The target is a (S)-ureidoglycine aminohydrolase cupin domain-containing protein from Burkholderiales.

Target sequence: MSIQKLESSSVAPTHTLPDWGAVGLPLGEPVCQLRGQKMVLPLNNQPEVGLWECSPGRFRRQVVSAETMHVLSGDAVFTPDGGAPVALCQGDVYFFPANTTGEWEIRSTMRKVYVLFKQD

Starting nanobody, numbered sequentially along the chain: QVQLQESGGGLVQAGGSLRLSCAASGSDVSLYWVTWYRQAPGKQREWVATMVVGDITYYASSVEGRFTLSRDNAKNTVYLQMNSLKPEDTAVYYCNLWIDYDSYWGQGTQVTVSS

Modelled complex:
Amino acid sequence: MSIQKLESSSVAPTHTLPDWGAVGLPLGEPVCQLRGQKMVLPLNNQPEVGLWECSPGRFRRQVVSAETMHVLSGDAVFTPDGGAPVALCQGDVYFFPANTTGEWEIRSTMRKVYVLFKQD
Amino acid sequence: QVQLQESGGGLVQAGGSLRLSCAASGSDVSLYWVTWYRQAPGKQREWVATMVVGDITYYASSVEGRFTLSRDNAKNTVYLQMNSLKPEDTAVYYCNLWIDYDSYWGQGTQVTVSS
Repeated sequence: MSIQKLESSSVAPTHTLPDWGAVGLPLGEPVCQLRGQKMVLPLNNQPEVGLWECSPGRFRRQVVSAETMHVLSGDAVFTPDGGAPVALCQGDVYFFPANTTGEWEIRSTMRKVYVLFKQD
Repeated sequence: QVQLQESGGGLVQAGGSLRLSCAASGSDVSLYWVTWYRQAPGKQREWVATMVVGDITYYASSVEGRFTLSRDNAKNTVYLQMNSLKPEDTAVYYCNLWIDYDSYWGQGTQVTVSS
């Protein structure tokens, strides 16, 4: 195996990130727009590692695979269904269990590095 | 591989009805959130409706009260029942689902509403 790198992950301008389109269940305006870049890894991209960026807005989300998130920038709150709001702060790492559902409020463009632990 | 295929589009008079189908293969659609979008010529793709796990549904204000989502798990299919159709509903309709950060789309089905 060789060492793999996501280039410029913390400094890449938004406009250089591949467009992932609008969020799946927006909650009004503005509609969050997603951009990101996946690392190409051996072994069927398991775990999946990537960069995710989301413009301001509110949306509901299903976190299918368990996910570790390292917040690089931005200001957001995630409220799990039936739970208390969680502020996501720059520099911190969060673990979301598989099948977490809830609502995102992206207050300023948020960028994270993530690791997904997919189940086959 | 996850694949989605829309069907049920066509030409209909204003005030009429159509039912669109989104048939999925390669994944159990009941485990994920399924969204319908539409795109008229020269316009950006517009969110129409989303069905989440547990059969809870959400609709854009422009279609609420006229469109209804449903699911047939035995056929692995999500339906969009479109009633009281207006010329403004003319578009190509796409179904979509997200599994994590992978987005899957069908090829689309044309809906044309004549006055």

The structures and binding effects described here all come from computation, and none is an experimental finding.

The first mutant is Val52Gln, in the binder's CDR2, where valine only grazes the target's Leu25. Our model estimates that the substitution boosts binding, and it enters the working design. Gln52 and the binder's Tyr58 both gain hydrogen bonds to the target's Arg60. A longer, polar side chain seems to reach a partner that valine cannot use.

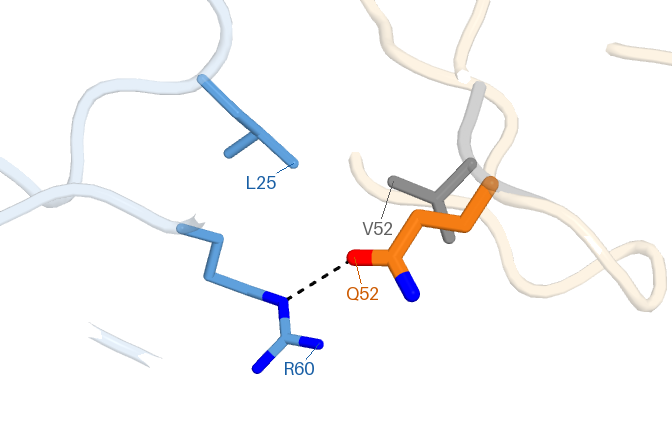
Val52Gln beside Leu25 and Arg60, with the old side chain in gray, the new one in orange and target residues in blue. These views use one predicted model apiece and draw its polar contacts as dashes; the text counts only contacts that most of the models share.

Asp102Trp replaces a CDR3 aspartate that forms a salt bridge with the target's Lys38 but sits near the like-charged Glu48. Probably, this leaves the binder holding the target less tightly, so Asp102 stays. Tryptophan lies against both residues and hydrogen-bonds to Glu48, but the binder's Leu31 and Gln52 lose hydrogen bonds elsewhere. The bulky ring may shift the whole fit.

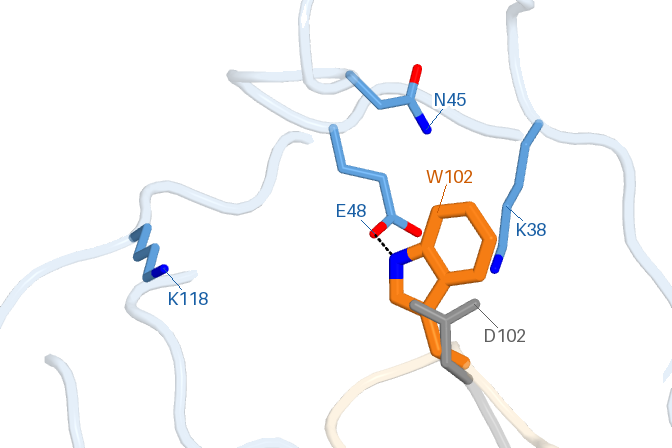
Asp102Trp with the target's Lys38, Glu48 and Lys118.

Trp98Arg/Ser103Gln changes CDR3 at a tryptophan resting on the target's Leu34 and a serine with no lasting contact. Applied to this binder, the pair is predicted to yield tighter binding, and both are carried forward. Arg98 hydrogen-bonds to the target's backbone at Ala22 and lies along Gly24 and Gln62, while Gln103 bonds to the backbone of Trp20. Either new anchor could account for the gain.

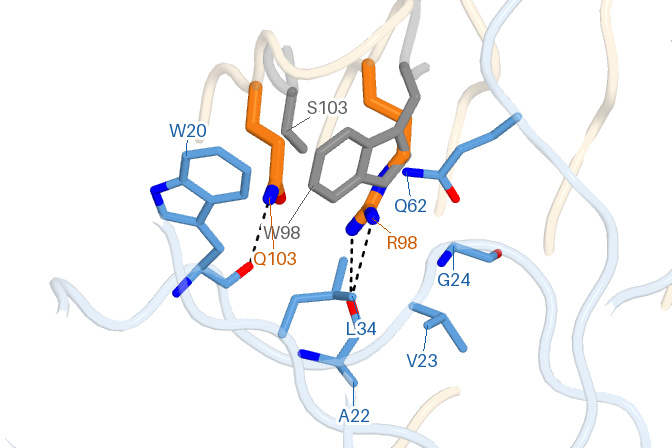
Trp98Arg/Ser103Gln with the target's Trp20, Ala22, Gly24, Leu34 and Gln62.

Tyr101Ser alters a CDR3 residue that nestles among the target's Trp20, Trp52, Val63, Tyr114 and Leu116 and hydrogen-bonds to Glu67 and Lys112. Our model estimates that binding falls sharply, and the tyrosine is kept. Serine retains a backbone hydrogen bond to the target's Lys38 and adds bonds to Lys38 and Glu48. These apparently cannot make up for emptying a largely aromatic pocket.

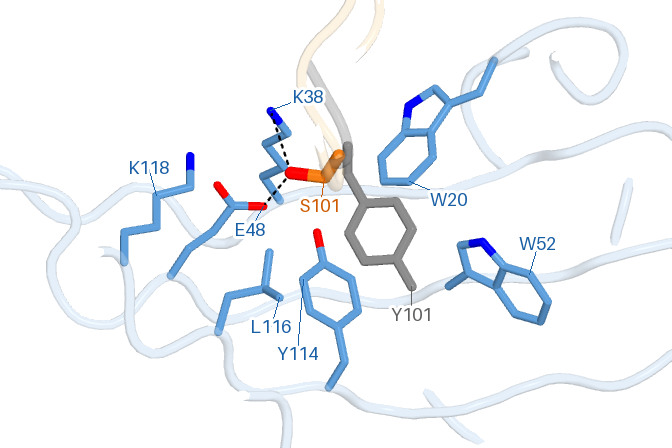
Tyr101Ser with the target's Trp20, Lys38, Glu48, Trp52, Tyr114 and Leu116.

Asp102Ser returns to the aspartate near the target's Glu48, which in the working design pairs with both Lys38 and Lys118. The binder probably grips less tightly with this substitution, which is dropped. Serine trades the salt bridges for a hydrogen bond to Lys38, though the contacts alone do not establish why it fares worse.

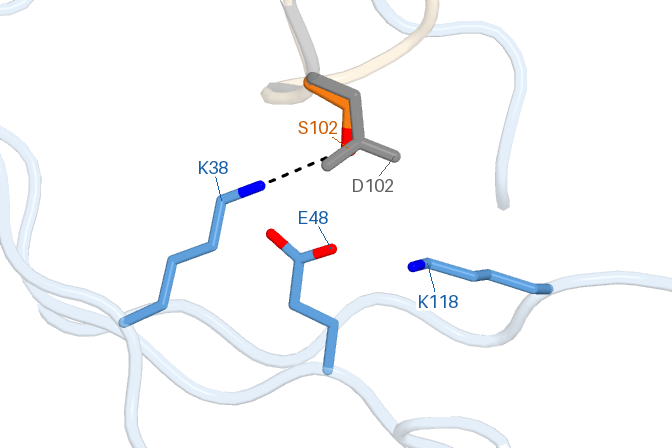
Asp102Ser with the target's Lys38, Glu48 and Lys118.

Val29Gln/Trp33Phe moves to CDR1. Val29 has no persistent contact, whereas Trp33 spreads across the target's Gly24, Leu25, Arg60, Arg61 and Gln62. Together, the substitutions are expected to give a looser binder, and neither is adopted. Gln29 finds no partner, and Phe33 keeps only Gln62. Reduced coverage may contribute, but the two effects cannot be separated.

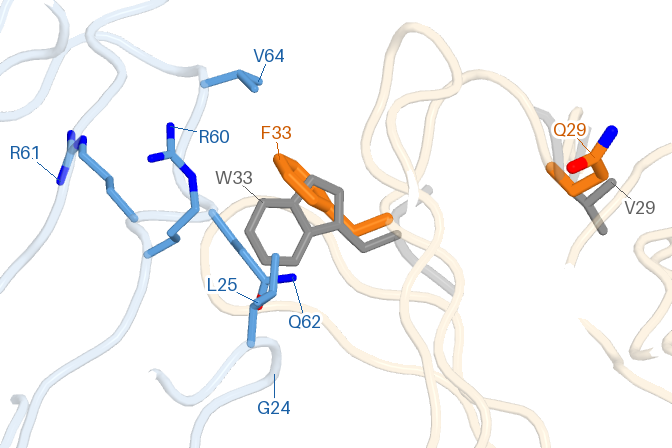
Val29Gln/Trp33Phe with the target's Gly24, Leu25, Arg60, Arg61 and Gln62.

Ile99Arg/Tyr101Gly replaces a CDR3 isoleucine that leans on the target's Val64, along with the pocket-filling tyrosine. Our model estimates a large loss of binding, so the working design stands. The mutant cannot be placed reliably on the target, leaving no contacts to interpret. Losing the tyrosine ring is a plausible cause, though Arg99 may add to it.

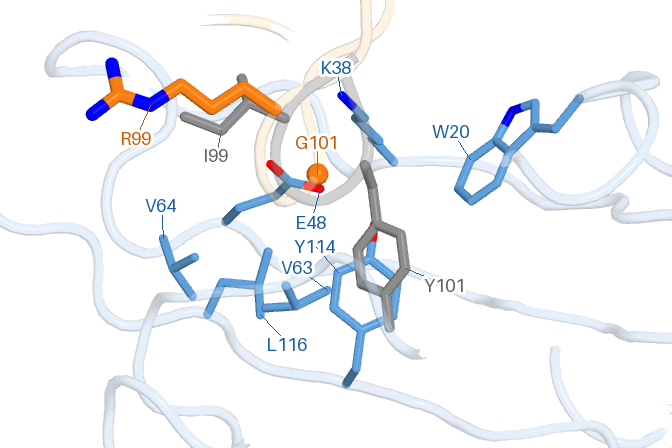
Ile99Arg/Tyr101Gly with the target's Trp20, Val64, Tyr114 and Leu116.

Arg98Asp/Tyr101Gln changes the arginine bonded to the target's Ala22 backbone and, again, the tyrosine in the pocket. Probably, the pair leaves the binder far more loosely attached, and it is set aside. Asp98 forms a salt bridge with the target's Arg61. Gln101 hydrogen-bonds to that arginine and still touches Trp20 and Tyr114, but loses the rest of the pocket. Both substitutions give up an anchor, so both could be responsible.

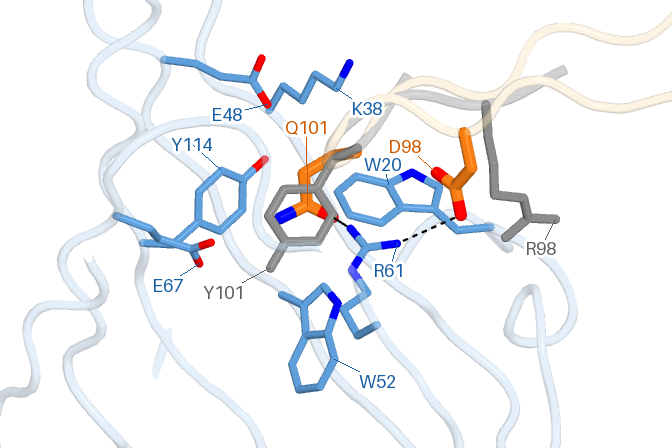
Arg98Asp/Tyr101Gln with the target's Trp20, Trp52, Arg61, Glu67 and Tyr114.

Arg98Glu/Gln103Glu puts acids at the positions that hydrogen-bond to the target's backbone at Ala22 and Trp20. In this binder, the combination is predicted to yield much weaker binding, and it is not kept. Glu98 pairs with the target's Arg61, and Glu103 only brushes Trp20. A likely explanation is that carboxylates cannot donate hydrogen bonds to backbone carbonyls, as arginine and glutamine can.

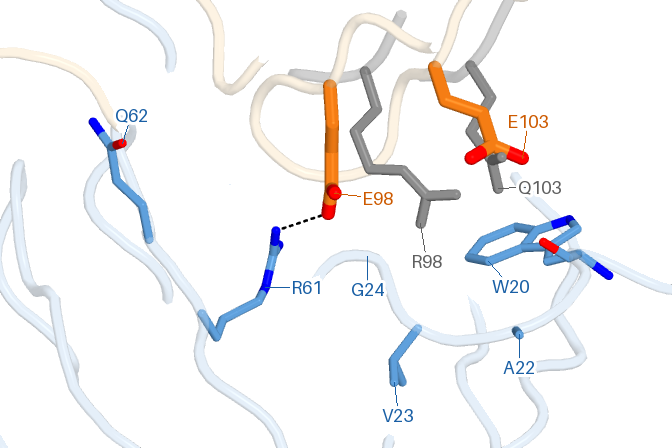
Arg98Glu/Gln103Glu with the target's Trp20, Ala22, Gly24, Arg61 and Gln62.

Arg98Asp now appears alone, replacing the side chain that contacts the target's Ala22, Gly24 and Gln62. Our model estimates that it greatly diminishes binding, so Arg98 remains. The salt bridge to the target's Arg61 forms again, but the arginine's contacts vanish, and the binder's Trp33, Gln52 and Tyr101 each lose some packing. Reach and backbone bonding seem to matter more here than an opposite charge.

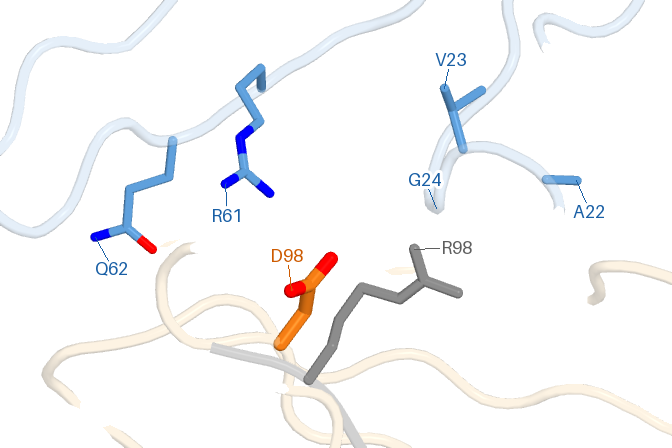
Arg98Asp with the target's Ala22, Gly24, Arg61 and Gln62.

Thr50Tyr changes a CDR2 threonine that hydrogen-bonds to the target's Gly24 backbone and touches Leu25. The result is probably a much weaker hold on the target, and the threonine stays. Tyrosine still meets Leu25, but both it and the binder's Thr35 lack the bond to Gly24. The ring may be too large to let this target loop sit close.

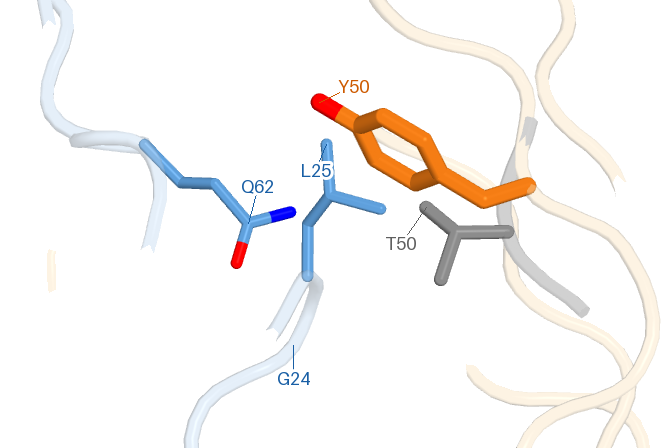
Thr50Tyr with the target's Gly24, Leu25 and Gln62.

Trp33Leu/Asp102Glu swaps the broad CDR1 ring that spans the target's Leu25 and Arg60 region, and lengthens the acid paired with Lys38 and Lys118. Applied together, they are expected to yield a far looser binder and are discarded. Leu33 reaches only the target's Gly24 and Gln62, while Glu102 keeps Lys38, loses Lys118 and remains near Glu48. The cost could come from either site.

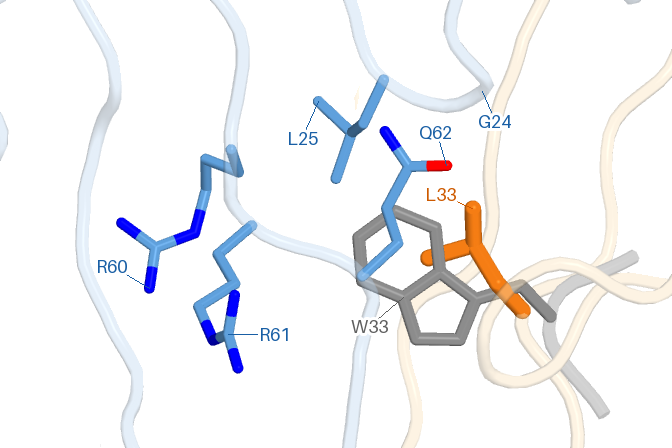
Trp33Leu, one of this mutant's substitutions, with the target's Gly24, Leu25, Arg60, Arg61 and Gln62.

Asp102Val puts a small, nonpolar side chain in place of the aspartate bridging the target's Lys38 and Lys118. Our model estimates that binding is about unchanged, and the working design keeps Asp102. Valine makes only a glancing contact with Lys38, so the salt bridges appear dispensable, perhaps because repulsion from Glu48 offsets them. The contacts do not explain why valine is tolerated when serine is not.

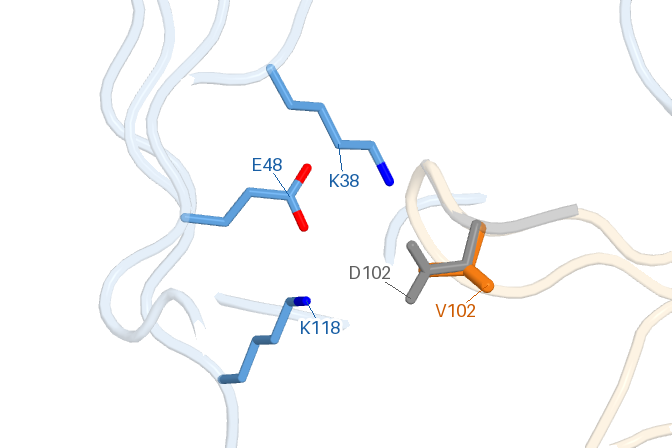
Asp102Val with the target's Lys38, Glu48 and Lys118.

Trp33Phe/Tyr58Trp shrinks the CDR1 ring covering the target's Gly24, Leu25 and Arg60 to Gln62, and enlarges a CDR2 ring that touches Leu25. Probably, this leaves the binder attached more tightly, and both substitutions join the working design. Phe33 sits against the target's Gln62 and Val64, while Trp58 covers Leu25, Leu27 and Arg60. The binder's Trp47 gains a hydrogen bond to Gly24, and Gln52 and Asp100 gain bonds to Gln62. Since Phe33 appeared in a less favorable mutant earlier, Trp58 may be covering surface that it vacates, but neither is tested alone.

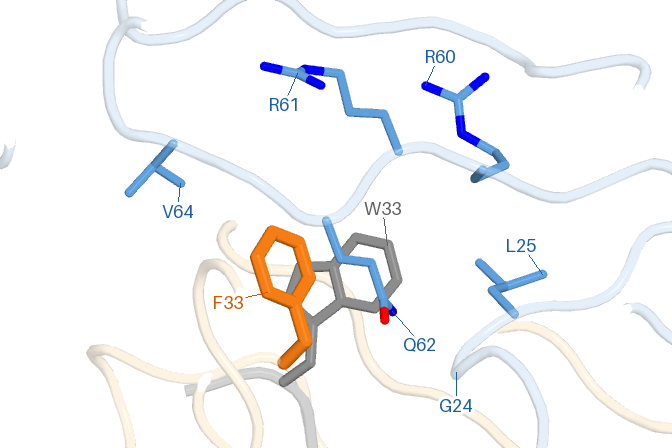
Trp33Phe, one of this mutant's substitutions, with the target's Leu25, Arg60, Gln62 and Val64.

Asp100Asn neutralizes a CDR3 residue that hydrogen-bonds to the target's Gln62, Val64 and Ser65 and rests against Leu116. In this binder, it is predicted to yield looser binding, so the aspartate is retained. Asparagine keeps most of these contacts, but its backbone bond moves from Gln62 to Arg61, and the binder's Tyr37 and Trp47 lose bonds to the target's Val23 and Gly24. A small shift in the pose may be the cause.

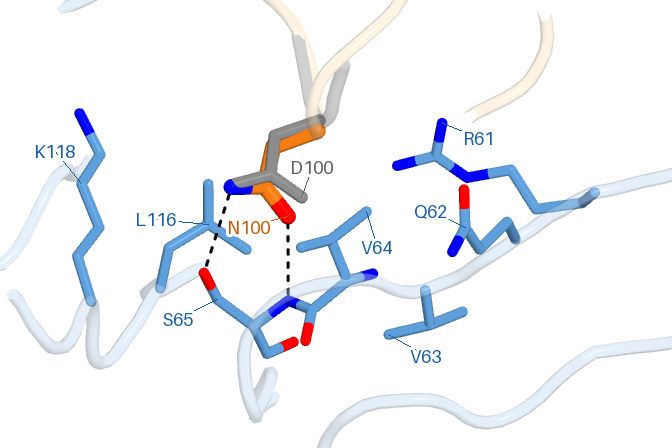
Asp100Asn with the target's Arg61, Gln62, Val64, Ser65 and Leu116.

Gln52Ile/Trp58Tyr alters CDR2, where glutamine touches the target's Leu25 and bonds to Gln62, and tryptophan spans Leu25, Leu27 and Arg60. Our model estimates a steep drop in binding, and neither substitution is kept. Ile52 only skims Leu25 and Arg60, and Tyr58 holds on to Leu25 alone. The lost hydrogen bond and the smaller ring may both contribute.

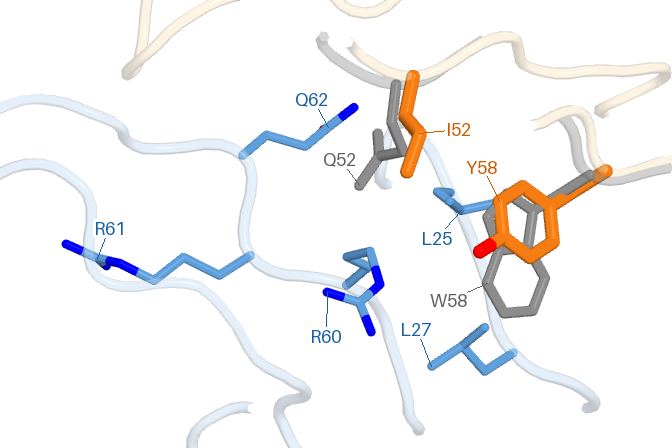
Gln52Ile/Trp58Tyr with the target's Leu25, Leu27, Arg60 and Gln62.

The best design overall carries Trp33Phe/Val52Gln/Tyr58Trp/Trp98Arg/Ser103Gln. It is predicted to bind far better than the starting nanobody, and its interface is modelled with confidence.

Final sequence: QVQLQESGGGLVQAGGSLRLSCAASGSDVSLYFVTWYRQAPGKQREWVATMQVGDITWYASSVEGRFTLSRDNAKNTVYLQMNSLKPEDTAVYYCNLRIDYDQYWGQGTQVTVSS

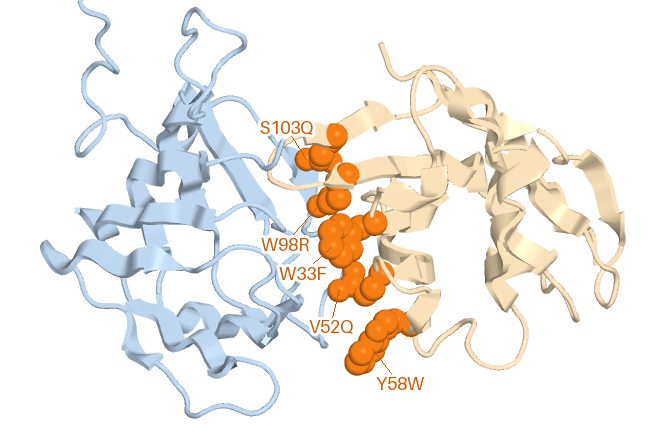
The final complex, with the target in pale blue, the binder in pale orange and the side chains that differ from the start as orange spheres.

The predictions favor a binder that fills the target's aromatic pocket and bonds to its exposed backbone. Tyr101 suits the pocket, offering a ring to the target's Trp20, Trp52 and Tyr114 and a hydroxyl for Glu67 and Lys112. Along the target's backbone from Trp20 to Gly24, they favor long hydrogen-bond donors at binder positions 98 and 103 and a compact threonine at 50, supported by Thr35, Tyr37 and Trp47.

Around the target's Leu25, Arg60 and Gln62, the preferred combination is a polar Gln52 with aromatic Phe33 and Trp58, and aspartate is favored over asparagine at binder position 100. Position 102 accepts aspartate or valine, but does less well with serine or tryptophan. Above all, the predictions argue against removing the ring at 101, adding bulk at 50, or placing an acid at 98, even when that acid gains a salt bridge.